The target was the co-chaperonin GroES.

Target sequence: MAKVKIKPLEDKILVQAGEAETMTPSGLVIPENAKEKPQEGTVVAVGPGRWDEDGAKRIPVDVSEGDIVIYSKYGGTEIKYNGEEYLILSARDVLAVVSK

Starting minibinder: GSHDKEFSPDSFAIALFYINLYEAFLYPDKSEEEIYAEAERESEAMKKRLKKRGVKPIRRKGSAIEKAKAAEKFFRAKGLEEDAEELEKVMKQ

Backbone model:
Amino acid sequence: MAKVKIKPLEDKILVQAGEAETMTPSGLVIPENAKEKPQEGTVVAVGPGRWDEDGAKRIPVDVSEGDIVIYSKYGGTEIKYNGEEYLILSARDVLAVVSK
Amino acid sequence: GSHDKEFSPDSFAIALFYINLYEAFLYPDKSEEEIYAEAERESEAMKKRLKKRGVKPIRRKGSAIEKAKAAEKFFRAKGLEEDAEELEKVMKQ
């Protein structure tokens, strides 16, 4: 993910939301309902993790950049950066990682 | 991943339904009827996407358990014991 300069703190992660809800062409979705939250997105930045109790080492967040995550609908804060929309989540808002 | 918890699309949809429902009750800007309908629609859509893509949700250590436990506690406090038990069951499996 080139050029995103947002650095999440501690156990926060930056996610770019995946797909908005879609329908087949024969089943139109009216855009006025566009305040949907797809609950799926790609991790574009990960905070450094908290310091351990000795202050000697970061405890990493357990997701990585590029992971596709499913997250709490009401979790996080939407932000806009360079015309792109992102979501800042706590690691506790991540419900699952998608695996093949 | 030997320590990760793998969900089926069906079991994950159940978990997502209850977690979305719980959180919607915390932010009561919609009718109860709308909250239930929305949670059902969202969980069904997620189930369909997971099945179509042939992918499985994986819960990494610790990440979703606190949210689910909070939801279970909320449902029990509201007298919705069977809902809390169903959520607890799918999170354990």

All structures and outcomes here were computed, and none was measured.

## Candidate 1

The change p.Arg60Asp was predicted to improve on the starting design. In the binder's strand, Arg60 had hydrogen-bonded to the backbone of GroES Asp62 and rested on GroES Val97, whereas the aspartate hardly reached the target. However, binder Lys61 now lay against Val97, binder Ser63 made a backbone hydrogen bond with GroES Val94, and binder Met46 met GroES Gln39. Removing the long arginine may have let the neighbouring backbone settle closer. This candidate became the parent, the design on which further changes were made.

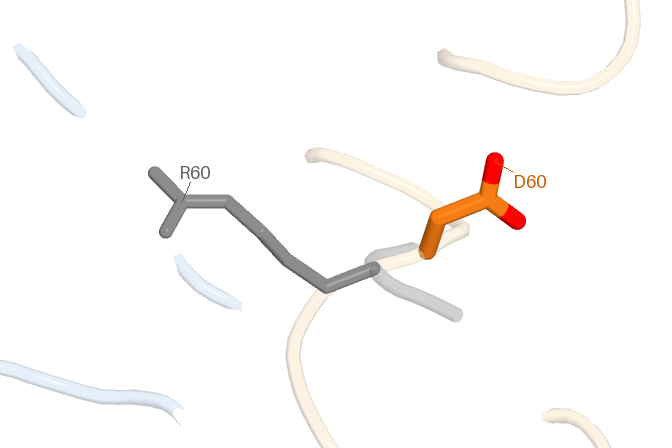
The p.Arg60Asp site with the old binder laid onto the new pose, old side chain gray and new orange; target residues, blue in other close-ups, are too distant to be drawn. Each close-up shows one of several predicted models, with close polar atoms joined by dashes; the text follows the consensus of the predictions, so the two can differ.

## Candidate 2

Against GroES, p.Glu33Ala with p.Lys61Pro was predicted to be unfavorable. Binder position 33, in helix 2, had no stable target contact in either form. Binder Lys61, in a loop, had leaned on GroES Asp62 and Val97, but proline only grazed Asp62. Binder Ser63 and Ala64 also lost hydrogen bonds to the target backbone. Proline restricts the chain and lacks an amide hydrogen, which may have disturbed this pairing.

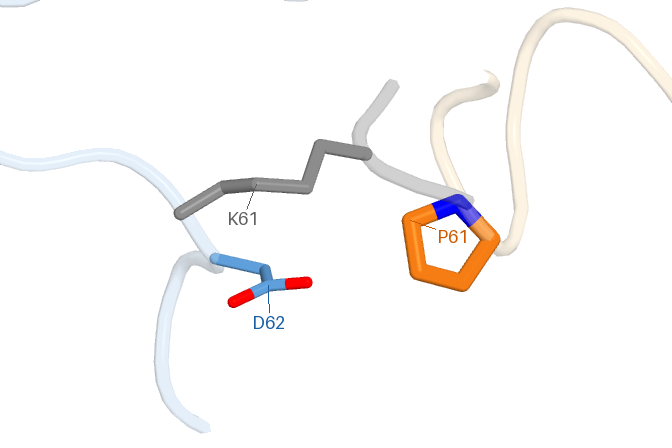
The p.Lys61Pro site beside GroES Asp62, with the old binder laid onto the new pose.

## Candidate 3

Weaker binding was computed for p.Lys52Ala with p.Lys61Pro. Alanine removed a faint contact between binder helix 2 and GroES Glu32, and the proline made no lasting target contact. Binder Ser63 and Ala64 again lost their backbone bonds to GroES Val94 and Leu95. The repeated loss pointed to the shared proline, although it was never tested alone.

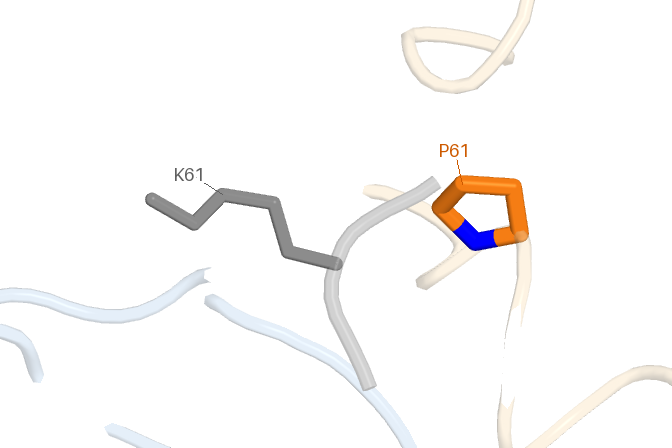
The p.Lys61Pro site, with the old binder laid onto the new pose and no target residue near enough to draw.

## Candidate 4

In the modelled complex, the variant with p.Pro28Ser, p.Lys52Ala and p.Ile58Val bound less favorably than the parent. Binder Ser28 brushed GroES Tyr74, and position 52 lost its faint touch on GroES Glu32. In the binder strand, Val58 kept the backbone bond to GroES Val97 but lost isoleucine's contact with GroES Ser99. Binder Met46 and Lys61 also came away from GroES Gln39 and Val97, respectively. Thinner packing may explain the result, but no single change could be blamed.

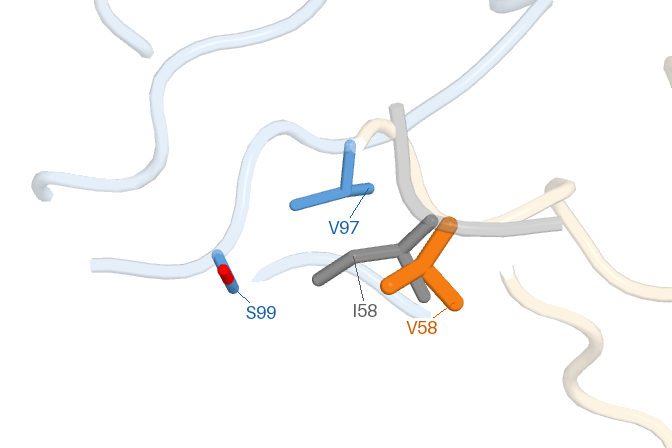
The p.Ile58Val site with GroES Val97 and Ser99.

## Candidate 5

With p.Lys48Leu, p.Ile58Val and p.Asp60Val, engagement with GroES was predicted to strengthen. Binder position 48 had no stable contact before or after. Binder Val58 traded its backbone bond to GroES Val97 and packing on Ser99 for light contact with GroES Ile70, Ala96 and Val97, while binder Val60 skimmed GroES Leu95 and Ala96.

Elsewhere, binder Leu50 gained contact with GroES Val98 and binder Gly1 bonded to GroES Asp62, but other contacts disappeared, including the backbone pairing of binder Ser63 with GroES Val94. Valine suits strands and nonpolar surfaces, which may have helped, though these mixed contacts gave no clear explanation. All three changes passed into the new parent.

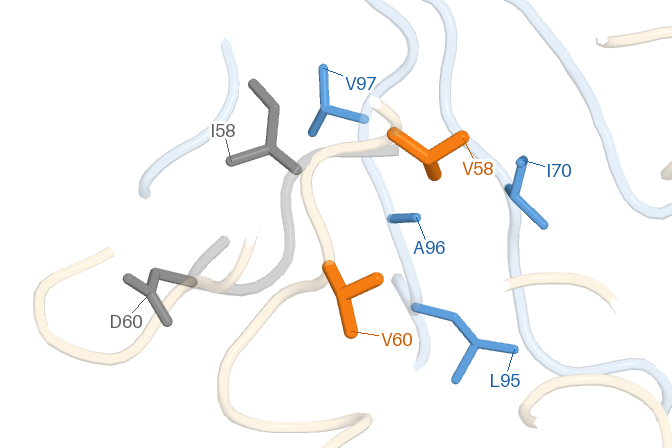
The p.Ile58Val and p.Asp60Val sites with GroES Ile70, Leu95, Ala96 and Val97, the old binder laid onto the new pose.

## Candidate 6

Compared with the parent, p.Glu23Ser with p.Glu42Gln was predicted to be far worse. No reliable pose emerged, leaving only the old contacts to interpret. In binder helix 1, Glu23 had hydrogen-bonded to GroES Ser72 and lain against Tyr74. In binder helix 2, Glu42 had formed a salt bridge with GroES Lys73. Shortening one side chain and neutralizing the other may together have loosened the hold on this target loop.

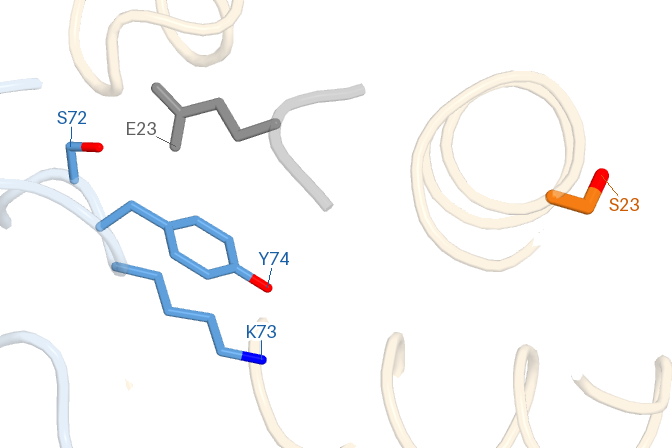
The p.Glu23Ser site with GroES Ser72, Lys73 and Tyr74, the variant laid onto the parent's pose.

## Candidate 7

Against GroES, p.Arg53Ala had essentially no predicted effect. Alanine removed a salt bridge from binder helix 2 to GroES Glu40, and binder Arg49 lost its hydrogen bond to the backbone of GroES Pro38. Arg49 still paired with Glu40, which may have made a second bridge dispensable. The parent was retained.

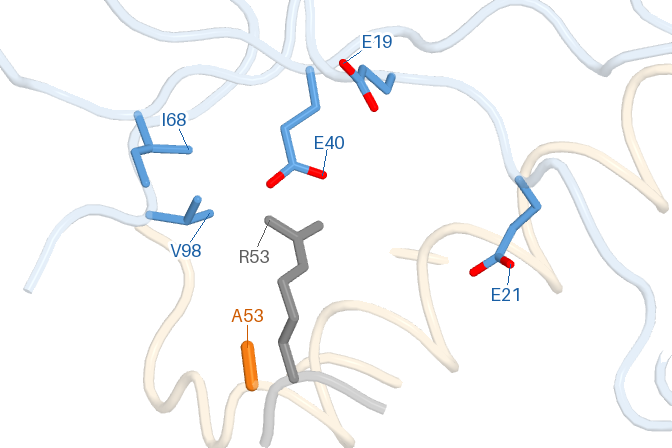
The p.Arg53Ala site with GroES Glu19, Glu21, Glu40, Ile68 and Val98.

## Candidate 8

Much weaker binding was computed for p.Arg49His with p.Val58Asp. Binder His49 touched and hydrogen-bonded to GroES Glu40, but lacked arginine's salt bridge and its bond to the GroES Pro38 backbone. Binder Asp58 gained a backbone bond to GroES Val97, and binder Arg59 a salt bridge to GroES Asp62. These gains were perhaps outweighed by losing a positive charge near Glu40, placing a carboxylate beside a nonpolar surface, or both.

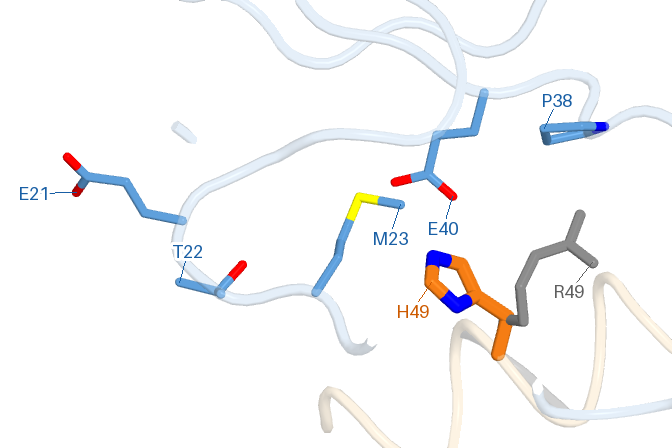
The p.Arg49His site with GroES Glu21, Thr22, Met23, Pro38 and Glu40.

## Candidate 9

In the modelled complex, the variant with p.Gly1Glu and p.Leu16Phe bound about as favorably as the parent. In binder helix 1, Phe16 settled against GroES Gln39, Ile70 and Leu95, a patch leucine had scarcely reached. Meanwhile, the binder's first residue lost its bond to GroES Asp62, and binder Ser63 left GroES Arg92. Gains and losses may have cancelled, and neither change was kept.

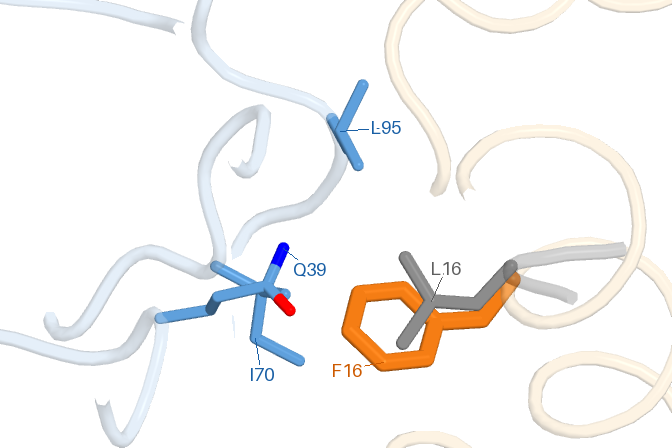
The p.Leu16Phe site with GroES Gln39, Ile70 and Leu95.

## Candidate 10

With p.Glu23Ile, p.Arg41Asn and p.Ala64Val, engagement was predicted to fade sharply. The binder could not be placed with confidence. In the parent, Glu23 had held GroES Ser72 and Tyr74, binder Arg41 in helix 2 had paired with GroES Glu36, and binder Ala64 in helix 3 had sat against GroES Leu95. Lost polar interactions or crowding by the larger valine could each have contributed.

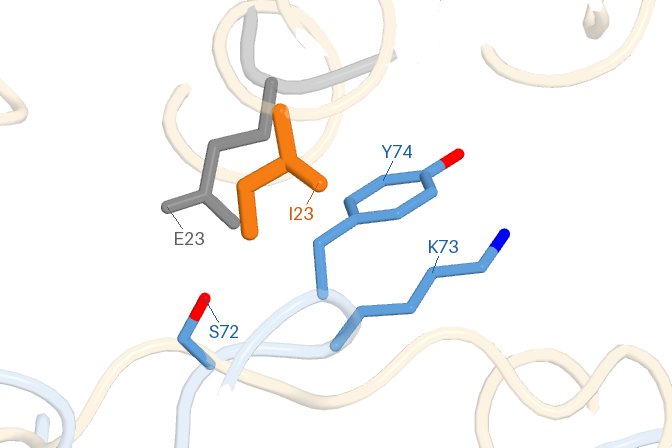
The p.Glu23Ile site with GroES Ser72, Lys73 and Tyr74, the variant laid onto the parent's pose.

## Candidate 11

The predicted effect of p.Ala24Leu, p.Ser63Ala and p.Lys67Arg on binding was negative. Binder Leu24 touched GroES Tyr74, as alanine had. In binder helix 3, Ala63 stayed against GroES Arg92 but lost serine's hydrogen bonds to the backbone of Arg92 and Val94. Binder Arg67 exchanged packing on GroES Leu95 for a salt bridge with GroES Asp93 and a bond to the Arg92 backbone. The new polar contacts apparently did not repay the losses.

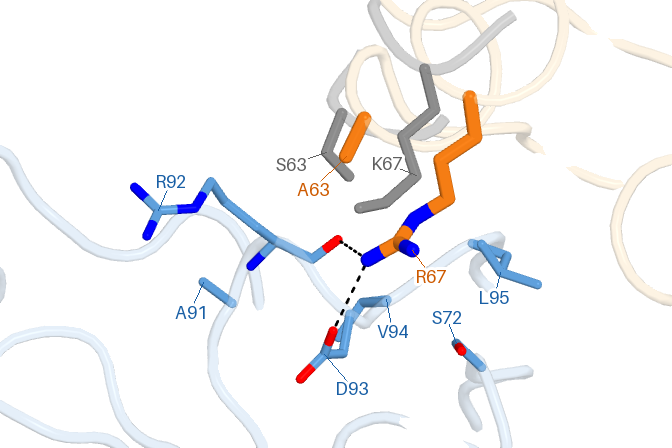
The p.Lys67Arg and p.Ser63Ala sites with GroES Ser72 and Ala91 through Leu95.

## Candidate 12

Relative to the parent, p.Phe12Leu, p.Glu23Met and p.Met46Leu together were predicted to be far worse. There was no dependable pose. Binder Phe12 in helix 1 had covered GroES Ile70 and Ala96, and binder Met46 in helix 2 had covered GroES Gln39 and Ile70. The leucines were still hydrophobic but may have lacked the necessary shape or reach. Methionine also removed the binder carboxylate beside GroES Ser72, so the cause remained unresolved.

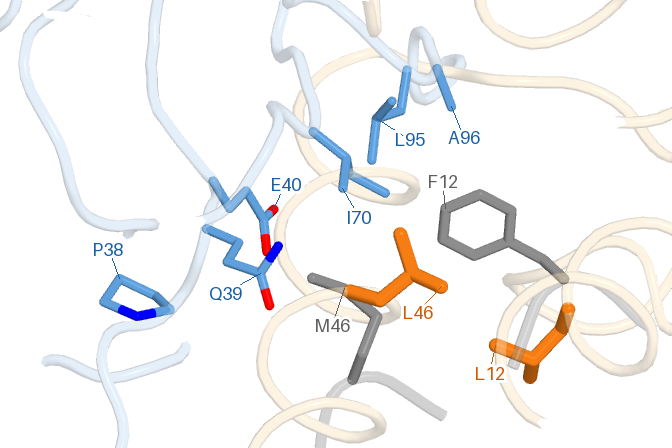
The p.Met46Leu and p.Phe12Leu sites near GroES Gln39, Ile70 and Ala96, the variant laid onto the parent's pose.

## Candidate 13

Against GroES, p.Phe12Ala, p.Ile19Thr and p.Glu23Asn together were predicted to be strongly unfavorable. All lay in binder helix 1. Asn23 preserved the contacts with GroES Ser72 and Tyr74, and binder Thr19, like isoleucine, made only marginal contact. Binder Ala12, however, no longer reached GroES Ile70 or Ala96, and binder Tyr27 left GroES Tyr74. Lost aromatic packing was a plausible cause, though no change was isolated.

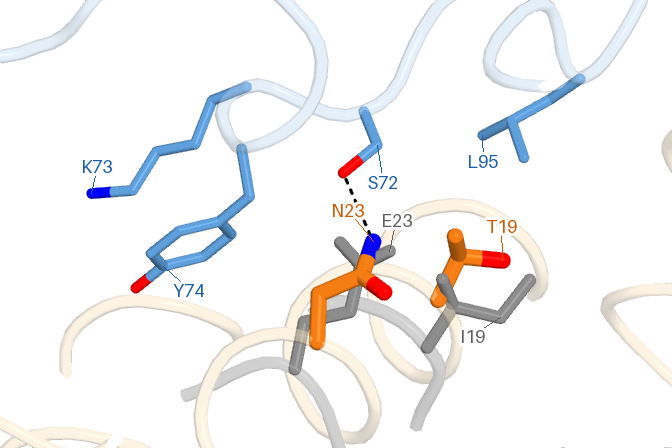
The p.Glu23Asn and p.Ile19Thr sites with GroES Ser72, Lys73, Tyr74 and Leu95.

## Candidate 14

Far weaker binding was computed for p.Glu38Ser, p.Glu42Pro and p.Arg49Tyr. The arrangement of the complex was uncertain. Binder Glu38 and Glu42 had formed salt bridges with GroES Lys73, and binder Arg49 with GroES Glu40. The changes stripped these complementary charges from helix 2, and the proline may also have distorted the helix itself.

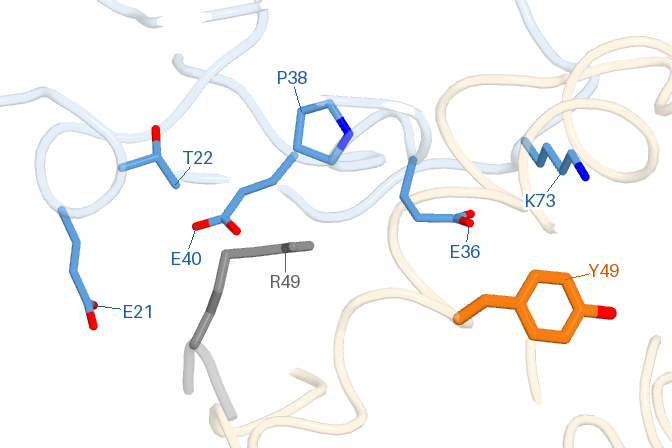
The p.Arg49Tyr site with GroES residues including Pro38, Glu40 and Lys73, the variant laid onto the parent's pose.

## Candidate 15

The variant with p.Phe12Tyr and p.Ala64Phe was modelled as binding far less favorably than the parent. It yielded no trustworthy pose. Both binder positions had faced nonpolar residues, 12 against GroES Ile70 and Ala96 and 64 against GroES Leu95. Burying a hydroxyl without a partner, or forcing a ring into a methyl group's space, may have spoiled the fit.

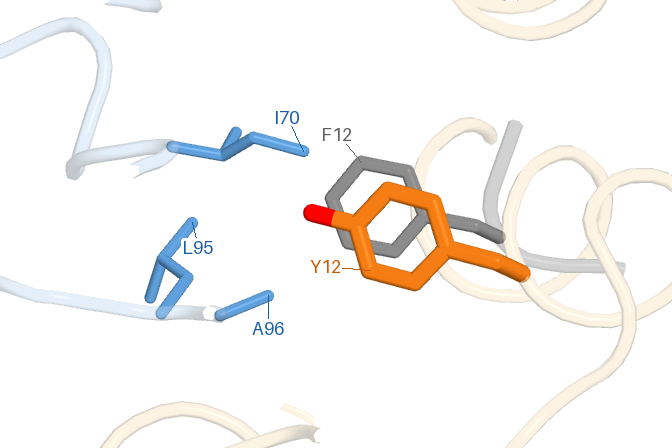
The p.Phe12Tyr site with GroES Ile70, Leu95 and Ala96.

## Candidate 16

With p.Arg49Ile and p.Arg59Tyr, predicted engagement fell steeply. The new contacts could not be reliably established. Isoleucine could reproduce neither binder Arg49's salt bridge to GroES Glu40 nor its bond to the GroES Pro38 backbone. In the binder strand, Arg59 had lain against GroES Val97 and paired with its backbone. Tyrosine could in principle keep that pairing, so position 49 seemed the likelier cause, without proof.

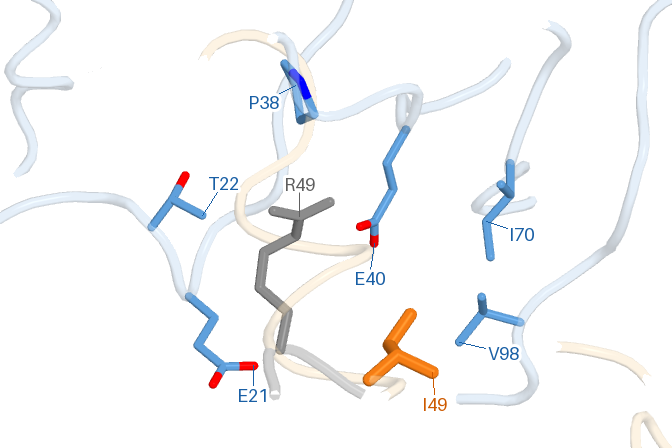
The p.Arg49Ile site with GroES residues including Glu21, Pro38 and Glu40, the variant laid onto the parent's pose.

## Candidate 17

The predicted effect of p.Glu23Asp on binding was roughly neutral. The shorter acid stayed against GroES Tyr74 but lost the hydrogen bond to GroES Ser72. Packing shifted elsewhere, with binder Ile19 gaining GroES Leu95 and binder Leu50 losing GroES Val98. The Ser72 bond thus appeared dispensable, and its loss alone was unlikely to explain the earlier declines involving binder position 23. The parent was retained.

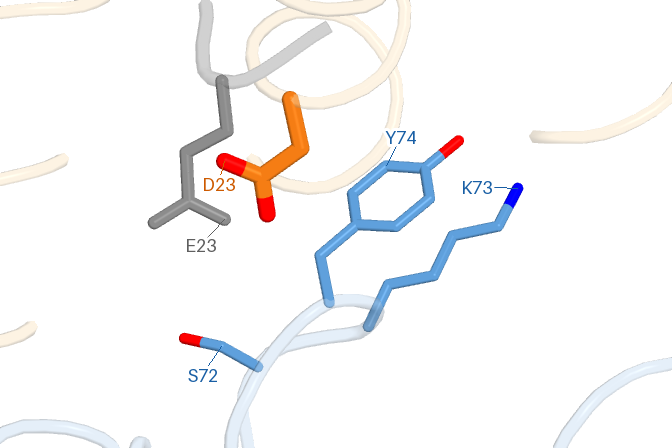
The p.Glu23Asp site with GroES Ser72, Lys73 and Tyr74.

## Candidate 18

The p.Arg53Glu variant was predicted to be about equivalent to the parent. The salt bridge to GroES Glu40 disappeared, and the new glutamate only grazed GroES Lys100. Tolerance of both alanine and a reversed charge suggested that this bridge contributed little. The change was not carried forward.

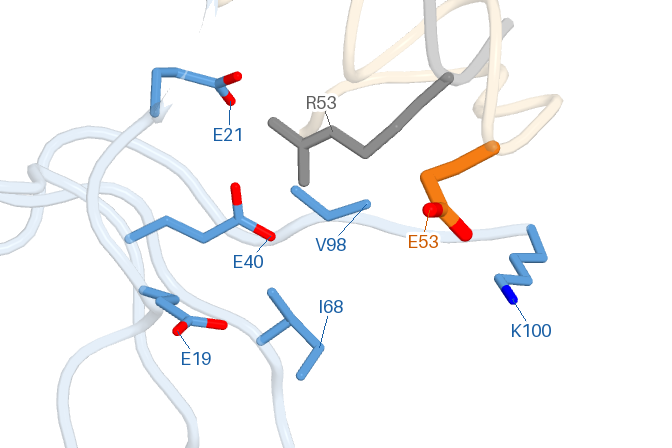
The p.Arg53Glu site with GroES residues including Glu40, Val98 and Lys100.

## Candidate 19

Against GroES, p.Pro28Ser with p.Pro57Ser was predicted to be favorable. Both lay in binder loops. Ser28 lightly touched GroES Tyr74, where proline had made no stable contact. Binder Ser57 turned a glancing contact with GroES Ser99 into a backbone hydrogen bond, and binder Ile19, Val58 and Lys61 gained packing on GroES Leu95, Ala96 and Asp62, respectively. Replacing proline frees the backbone and restores an amide hydrogen, which may have extended the strand pairing, although neither change was tested alone. Both were kept.

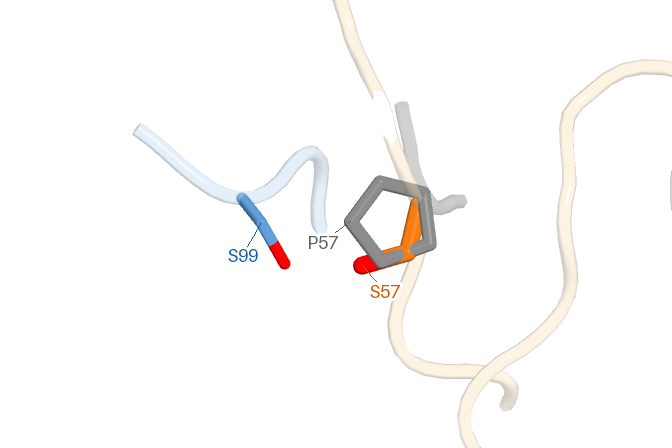
The p.Pro57Ser site with GroES Ser99.

## The resulting design

Candidate 19 was the best overall and was predicted to be far better than the start. It carried p.Pro28Ser, p.Lys48Leu, p.Pro57Ser, p.Ile58Val and p.Arg60Val, the last by way of aspartate.

Final sequence: GSHDKEFSPDSFAIALFYINLYEAFLYSDKSEEEIYAEAERESEAMKLRLKKRGVKSVRVKGSAIEKAKAAEKFFRAKGLEEDAEELEKVMKQ

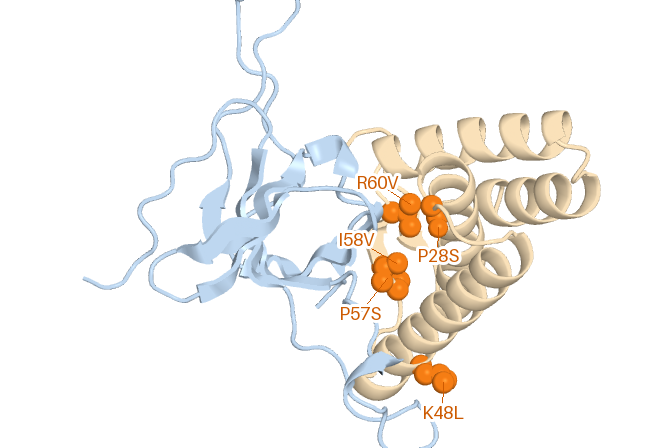
The final complex, with GroES pale blue, the binder pale orange and side chains that differ from the start as orange spheres.

## What GroES wanted from a binder

The predictions favored backbone pairing along GroES Leu95 to Ser99, finally supplied by binder Ser57, Arg59 and Lys61, with valines at binder positions 58 and 60. Beside it they favored closely fitted nonpolar side chains: binder Phe12 and Met46 over GroES Ile70, and binder Ile19 and a small Ala64 against GroES Leu95.

Around this core, the favored designs kept binder Glu38 and Glu42 facing GroES Lys73, and binder Arg49 facing GroES Glu40 and, finally, Glu21. Binder Tyr27 and either acid at position 23 lay against GroES Tyr74. Binder position 53 needed no particular charge.

The predictions disfavored candidates with proline at binder position 42 or 61, aspartate at 58, alanine at 63, extra bulk at 64, a nonacidic residue at 23, or a replacement for Phe12 or Arg49. Each of these came in combination with other changes, so their individual costs remained inferences.